This site on a DUF2521 domain-containing protein mixes oily patches with acidic side chains, so a binder must cover nonpolar surface without stranding charges away from water. The starting design was a 75-residue minibinder that met the site with two helices.

Target sequence: MGVVMDFREKLRHKQLVSERRALQDLSFSKIEEAVQRYFGQYLIQIPAAGAAGKEMCAEYALESFLLGSSMGRFGFYGEEKIDVFKRCKVEFYGLFDDFYDFWLFWGTDQQLLDDLQDTCRKYLFYWWSEGYDASLKRWRLKLH

Starting binder: NELARRFISILEARIRLMETVLSELRRIDDDDDDDDDDDDDDERRRRRRRMIRRFERFLRRARAKLRRLRIVLSV

In silico complex, binder last:
């Protein structure tokens, strides 16, 4: 029995395969290291965020990494990384807004808010960039 | 894929937490609906309803991600 797929189903299948490959490049220990590097000081200052905060940071690392991973083909076809990022700017800042709002939920001090907002943006862009770079490298290798 | 299984566990736990928080937010919103003559109360209700919509988005996104990860593991 054969499977009949239209163009949208073929594109969805390719994206799924790409995501499976992207997950092989991501490690939980690397995620934990990044969480500690970007947010370790904030987690100490906000004990109520504890384990829940770490888990949320890991979830958003995954989401941003997969978003970046979905964009590698554009770089492979010649677009600069900055221009590729513009293609998913709306989705990226949607993730950023949601992620930052969780930190606000724990009631961070006003003087920490600007640093925290910048830290959230940098953390998510780091993971977007990691996913993009890994995907771009994989696209280049598949052609050879 | 060990990473996918770990994230599935995290997402399952997070979905349960979000469902609990969303249920409580909706309960509070239902209790507050009858008292609306104060500007500060109006702003508080608007913020709460924005939070409800945000958790609804989070749940939809998390459930979709969980389904996708389960499919990735089945391949």
């Amino acid at each position: 029995m054969g499977v009949v797929m239209d163009f949208r189903e073929k594109l969805r299948h390719k994206q799924l395969v790409s995501e499976r490959r992207a997950l092989q490049d991501l490690s939980f220990s690397k995620i934990e290291e990044a969480v500690q590097r970007y947010f370790g000081q904030y987690l100490i200052q906000i004990p109520a965020a504890g384990a829940a905060g770490k888990e949320m940071c890991a979830e958003y690392a995954l989401e941003s990494f997969l978003l970046g991973s979905s964009m590698g083909r554009f770089g492979f076809y010649g677009e600069e990384k900055i221009d590729v990022f513009k293609r998913c700017k709306v989705e990226f800042y949607g993730l950023f807004d949601d992620f930052y709002d969780f930190w606000l939920f724990w009631g961070t001090d006003q003087q920490l808010l600007d640093d925290l907002q910048d830290t959230c943006r940098k953390y998510l862009f780091y993971w977007w960039s990691e996913g993009y770079d890994a995907s771009l490298k994989r696209w280049r290798l598949k052609l050879h | 894929n060990e990473l996918a299984r770990r994230f599935i566990s995290i997402l399952e736990a997070r979905i349960r937490l979000m469902e609990t928080v969303l249920s409580e937010l909706r309960r509070i919103d239902d209790d507050d609906d009858d008292d609306d003559d104060d500007d500060d109360d109006d702003e508080r209700r608007r913020r709460r309803r924005r939070m409800i919509r945000r958790f609804e988005r989070f749940l939809r996104r998390a459930r979709a991600k969980l389904r996708r990860l389960r499919i990735v593991l089945s391949v």

All structures and outcomes here were computed, not measured, and real binding may differ. Each variant was built on, and compared with, the best design so far, called the baseline. Residues belong to the binder unless marked as the target's.

## Variant 1: M51->H

M51, in the second helix, had no stable target contact. Histidine scored level with the baseline and was not kept. It lay against target F105, and M18 reached target F102, but these contacts apparently added little.

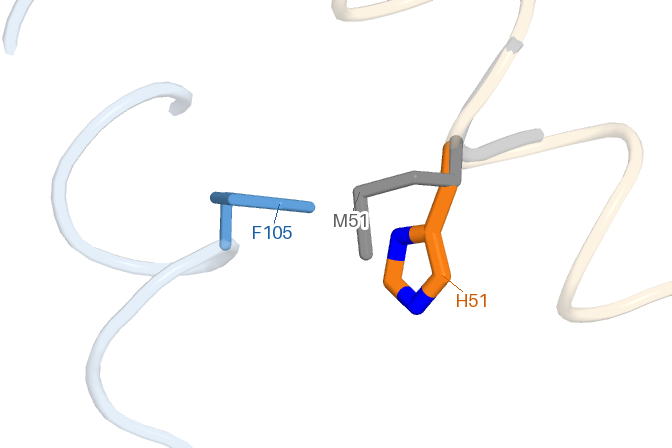
M51->H beside target F105, with the old side chain gray, the new one orange and target residues blue. Throughout, dashed lines are the polar contacts of just the one model drawn; the text counts only contacts that most of the models share.

## Variant 2: L11->M, L69->E

L11 rested on target E59, while L69 grazed target L23 and L62. The pair underperformed in silico and gave no reliable pose. A carboxylate beside leucines could be costly, though neither change was tested alone.

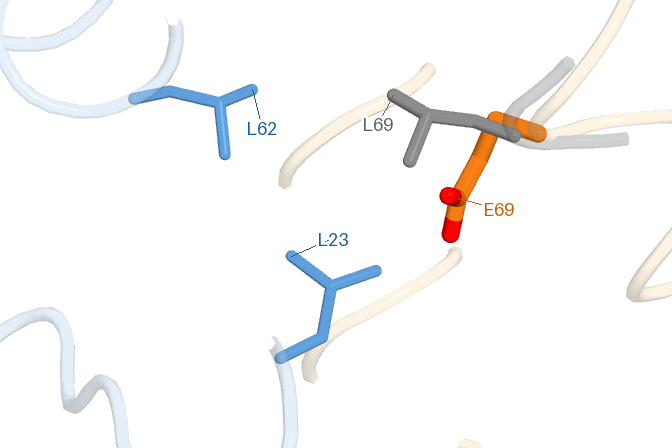
L69->E near target L23 and L62, overlaid on the earlier pose.

## Variant 3: R61->W

R61 formed salt bridges with target E63 and D98. Tryptophan was predicted to weaken binding. The binder could not be placed confidently, but a bulky, largely nonpolar ring plausibly suited these acids poorly.

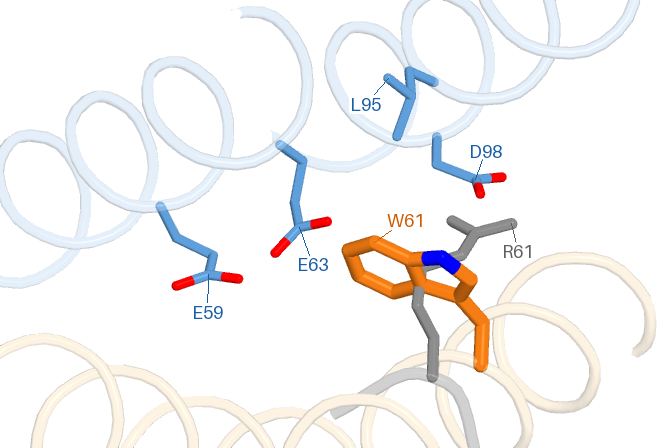
R61->W with target E59, E63, L95 and D98.

## Variant 4: L3->F, F55->D, F58->R, R67->E

L3 touched target L23, L26 and F28, and F58 touched target D98 and F102; F55 and R67 lacked steady partners. The score barely moved. F3 added target S27 and I31, and R58 paired with target D101, while V75 lost its backbone hydrogen bond to target R20. Gains and losses may have cancelled.

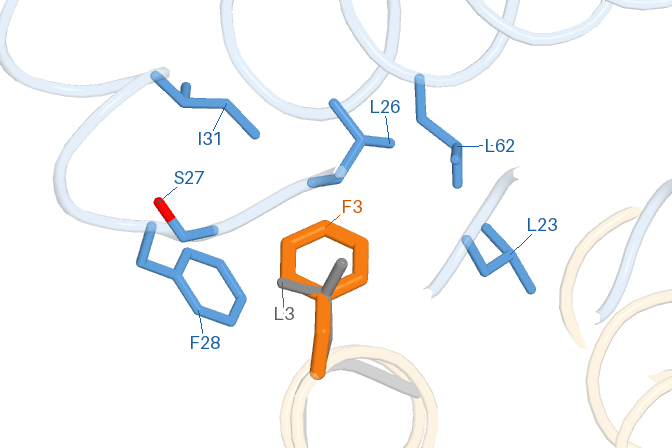
L3->F among target L23, L26, S27, F28 and I31.

## Variant 5: L11->V

L11, in the first helix, leaned on target E59. Valine left predicted binding about the same. It kept that contact, suggesting that leucine's extra length was dispensable, while M18 and V21 picked up target F102 and F105, respectively.

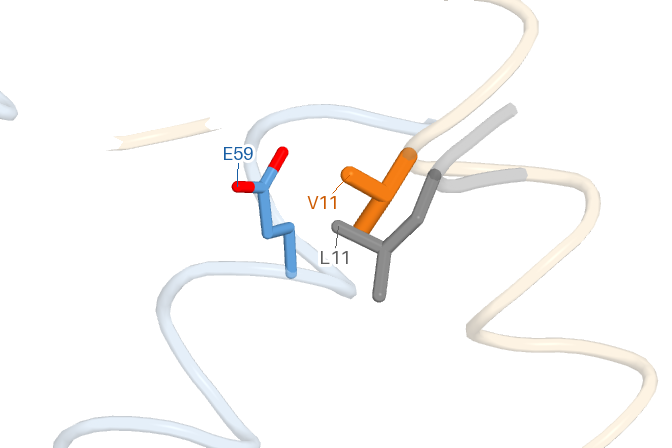
L11->V beside target E59.

## Variant 6: F58->Q

F58 sat against target D98 and F102. Glutamine scored on a par with it. The amide retained both neighbours and hydrogen-bonded to the backbone of target D98, perhaps compensating for the missing ring.

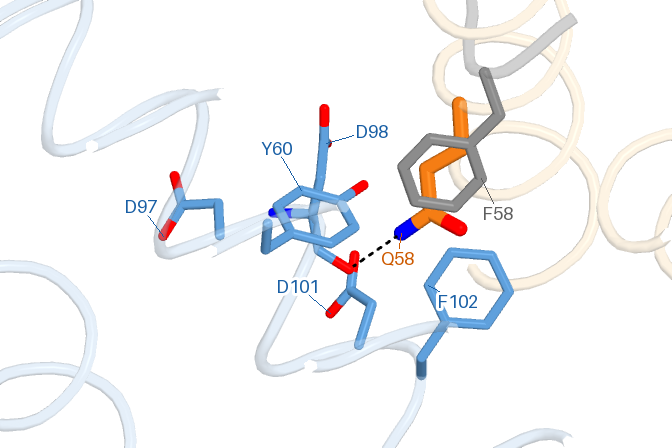
F58->Q near target D98, D101 and F102.

## Variant 7: F7->Y, V75->N

F7 nestled among target F28, I31, A58 and L62, and the terminal V75 made a backbone hydrogen bond with target R20. The changes were expected to hurt, and the pose became uncertain. Burying a hydroxyl in an oily pocket was one possible cause, though asparagine could have contributed.

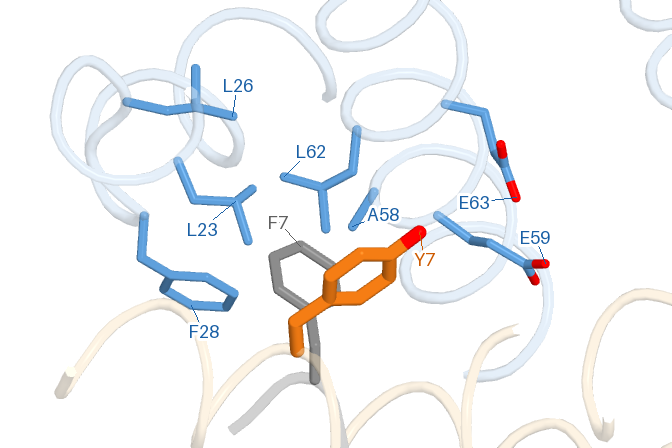
F7->Y near target F28, A58 and L62.

## Variant 8: R14->K, A62->R

R14 formed a salt bridge with target E59, which A62 only brushed. Predicted binding was essentially unchanged, so the starting design remained the baseline. Both new residues paired with target E59, and R62 also reached target Y60 and F102. A second cation on one acid may have been redundant.

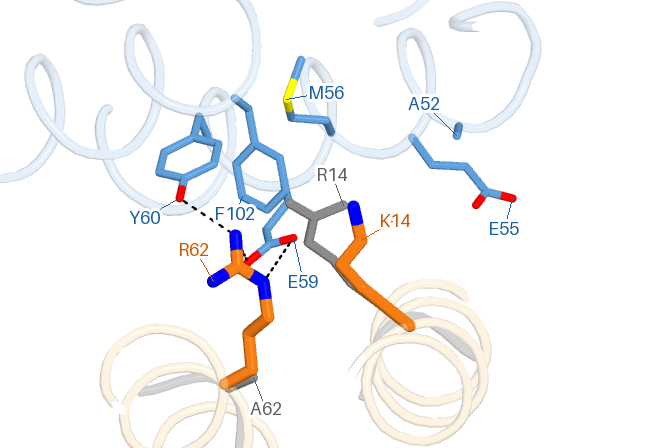
R14->K and A62->R around target E59, Y60 and F102.

## Variant 9: L3->F, R61->H, K65->L, V75->A

L3 lay on target L23, L26 and F28; R61 bridged target E63 and D98; K65 skimmed target E63; and V75 hydrogen-bonded to target R20. The combination scored above the baseline and replaced it.

F3 extended to target S27 and I31, while H61 touched target Y60 and hydrogen-bonded to target E63. L65 settled against target E59, L62 and E63, and A75 against target L16. Broader nonpolar coverage probably helped, but no single change could be credited.

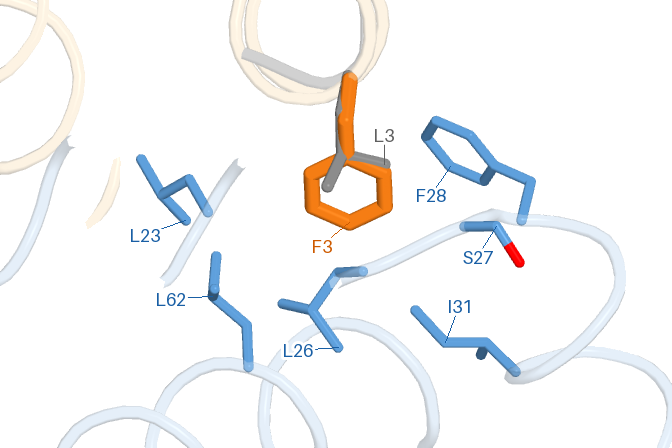
L3->F with target L23, L26, S27, F28 and I31.

## Variant 10: F58->Y

In the new baseline, F58 contacted target F102 and F105. Tyrosine made little computed difference. It traded target F105 for a hydrogen bond to target D101, seemingly an even exchange, while F3 slipped off target L23.

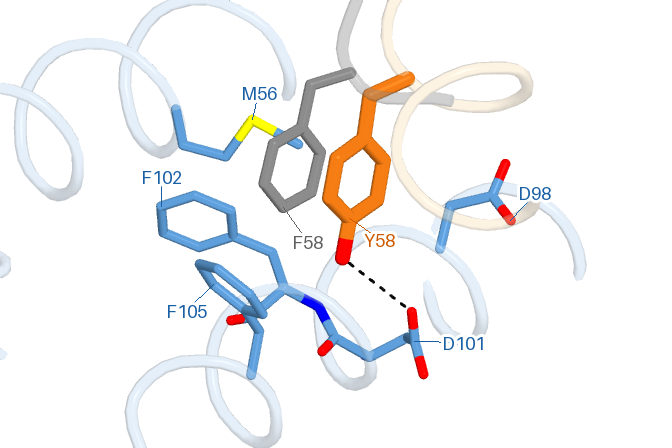
F58->Y near target D101, F102 and F105.

## Variant 11: F3->L, F58->Y

F3 spanned target L23, L26, S27, F28 and I31, and F58 met target F102 and F105. This variant scored below the baseline. L3 fell short of target I31, and F7, L65 and V72 also shed contacts. Since tyrosine alone was neutral, losing the ring at position 3 was the likely cause.

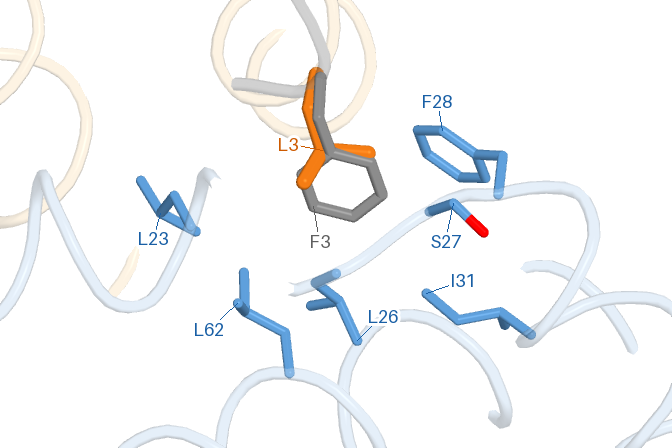
F3->L among target L23, L26, F28 and I31.

## Variant 12: N1->K, A4->L, F55->I, L69->M

N1 lightly touched target R20 and Q24, as A4 did target L23; F55 rested on target F105, and L69 on target L62. The set was predicted to weaken binding. K1 found no steady partner, I55 and M69 kept their predecessors' contacts, and L4 took target L23 as F3 shifted to target L62. Crowding of F3 was possible, but the cause remained unresolved.

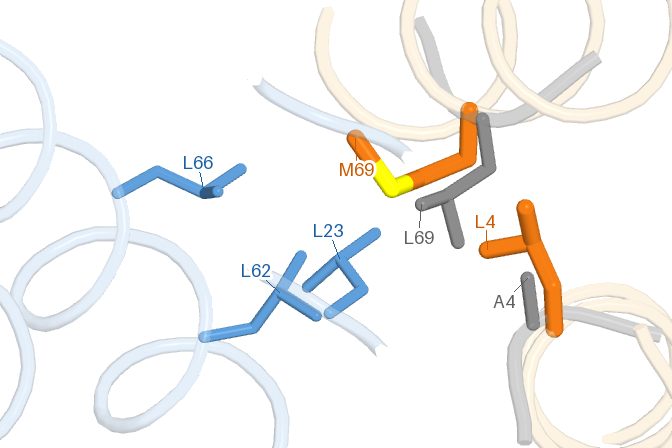
L69->M and A4->L near target L23, L62 and L66.

## Variant 13: N1->E, H61->A

N1 grazed target R20 and Q24, while H61 engaged target Y60 and E63. The pair underperformed in silico. E1 gained a salt bridge to target R20, but A61 hardly reached its neighbours, so losing histidine's packing and hydrogen bond may have outweighed that gain.

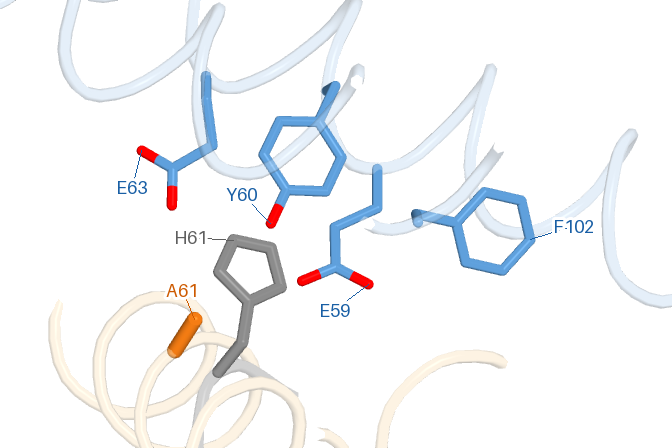
H61->A beside target E59, Y60 and E63.

## Variant 14: F58->W

F58 lay against target F102 and F105. Tryptophan was predicted to strengthen binding and was carried forward. It kept both contacts, added target M56 and hydrogen-bonded to the backbone of target D98, although L65 left target E59. The indole probably helped by combining a broad surface with a hydrogen-bond donor.

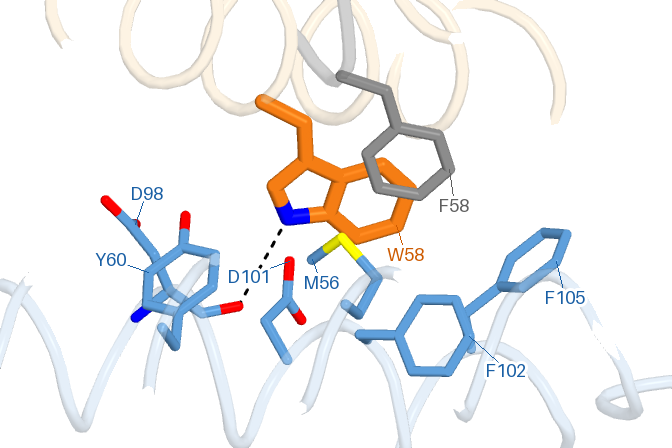
F58->W among target M56, D98, F102 and F105.

## Variant 15: F7->H

F7 now touched target F28, A58, E59 and L62. Histidine scored far below the baseline. It retained all but the acid, so the contact pattern hardly explained so large a drop. Stripping water from a polar ring in an oily pocket was the likelier cost.

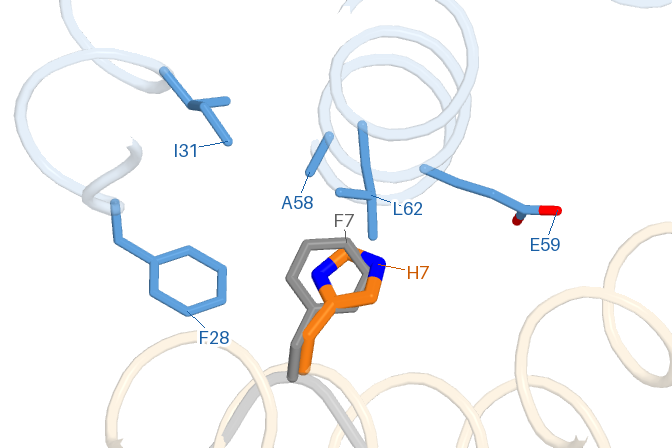
F7->H among target F28, A58, E59 and L62.

## Variant 16: R57->M, L69->I

R57 formed salt bridges with target D98 and D101, and L69 contacted target L23 and L62. These changes were expected to hurt. Both bridges vanished, I69 missed target L23, and W58 lost its hydrogen bond. Either the lost charge or the altered branching could have been responsible.

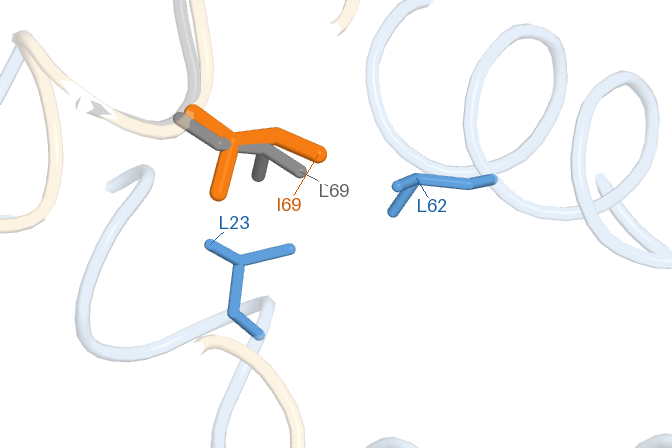
L69->I beside target L23 and L62.

## Variant 17: R14->A, R54->L, W58->R, V72->I

R14 engaged target E55 and E59; R54, target D101 and F105; W58, target M56, D98, F102 and F105; and V72, target E19, R20 and L23. The variant scored about even and was not adopted. A14 and L54 gave up salt bridges and I72 lost target L23, but R58 paired with target E55 and E59, perhaps taking over from R14.

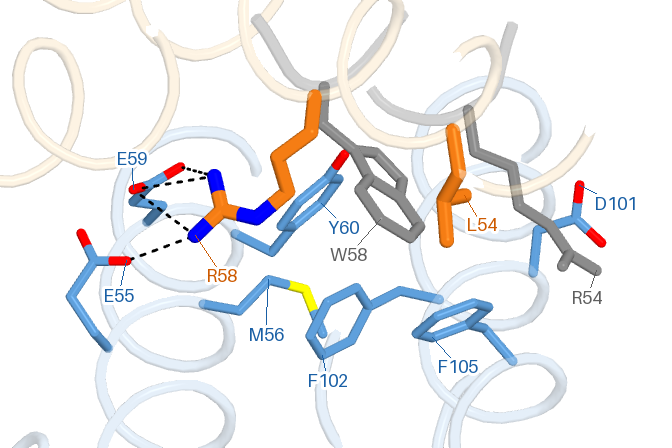
W58->R and R54->L near target E55, E59, D101 and F105.

## Variant 18: F7->V

F7 occupied the pocket lined by target F28, A58, E59 and L62. Valine was predicted to weaken binding greatly. It reached only target F28, suggesting that this pocket required size as well as nonpolar character.

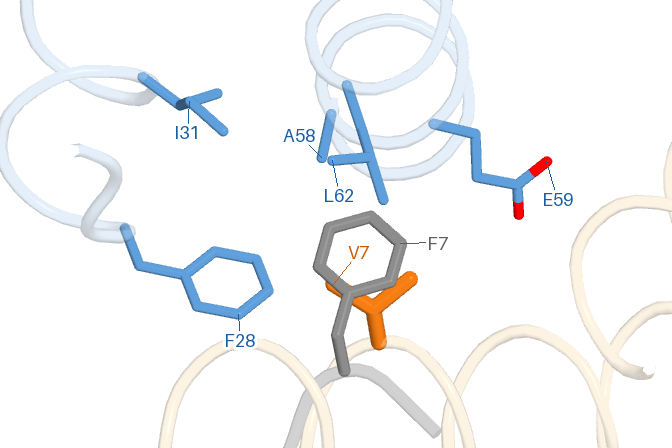
F7->V with target F28, A58, E59 and L62.

## Variant 19: I10->F, R54->L

I10 touched target F28, while R54 paired with target D101 and lay on target F105. The variant far outperformed the baseline in silico, and both changes were kept.

F10 covered target E55 and A58, and L54 stayed on target F105, which R47 joined and W58 left. F7 and L11 lost target E59. The new ring plausibly extended the first helix's packing, but neither change was isolated.

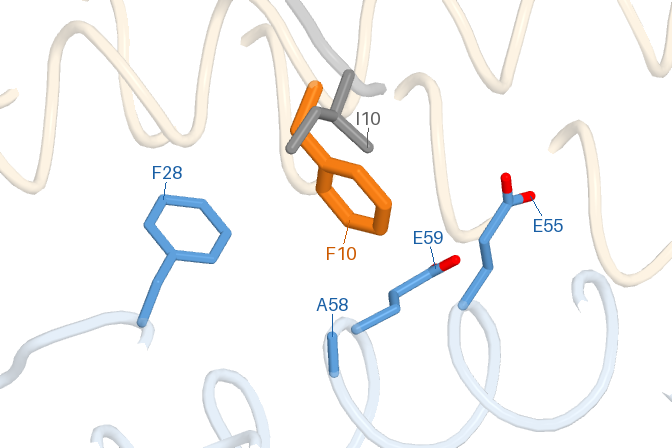
I10->F near target F28, E55, A58 and E59.

## What the predictions favor

Variant 19 was the best design overall, scoring far above the start with a confidently modelled interface. It carried L3->F, I10->F, R54->L, F58->W, R61->H, K65->L and V75->A.

Final binder: NEFARRFISFLEARIRLMETVLSELRRIDDDDDDDDDDDDDDERRRRRRRMIRLFERWLRHARALLRRLRIVLSA

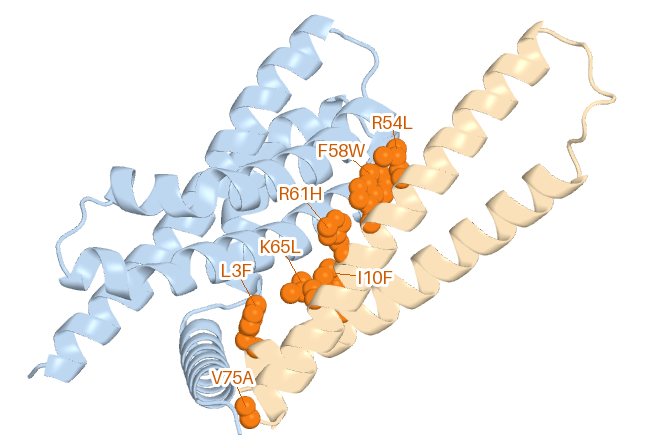
The final complex, with the target pale blue, the binder pale orange and side chains that differ from the start as orange spheres.

On the first helix, the predictions favor large nonpolar rings: F7 among target F28, A58 and L62, and F3 across the patch around target L23 and I31. F10 over target E55 and A58 is favored together with L54 on target F105.

On the second helix, they favor tryptophan at 58, which packs and hydrogen-bonds at once. Less directly, they support leucines at 65 and 69 against target L62, a hydrogen-bonding residue at 61, and cations such as R57 facing target D98 and D101.

Above all, they disfavor a small or polar residue at 7. Tryptophan at 61 is also disfavored, as are, tentatively, alanine there and an acid at 69. Extra salt bridges or hydrogen bonds did not reliably improve predicted binding, whereas every computed gain came with a larger aromatic side chain.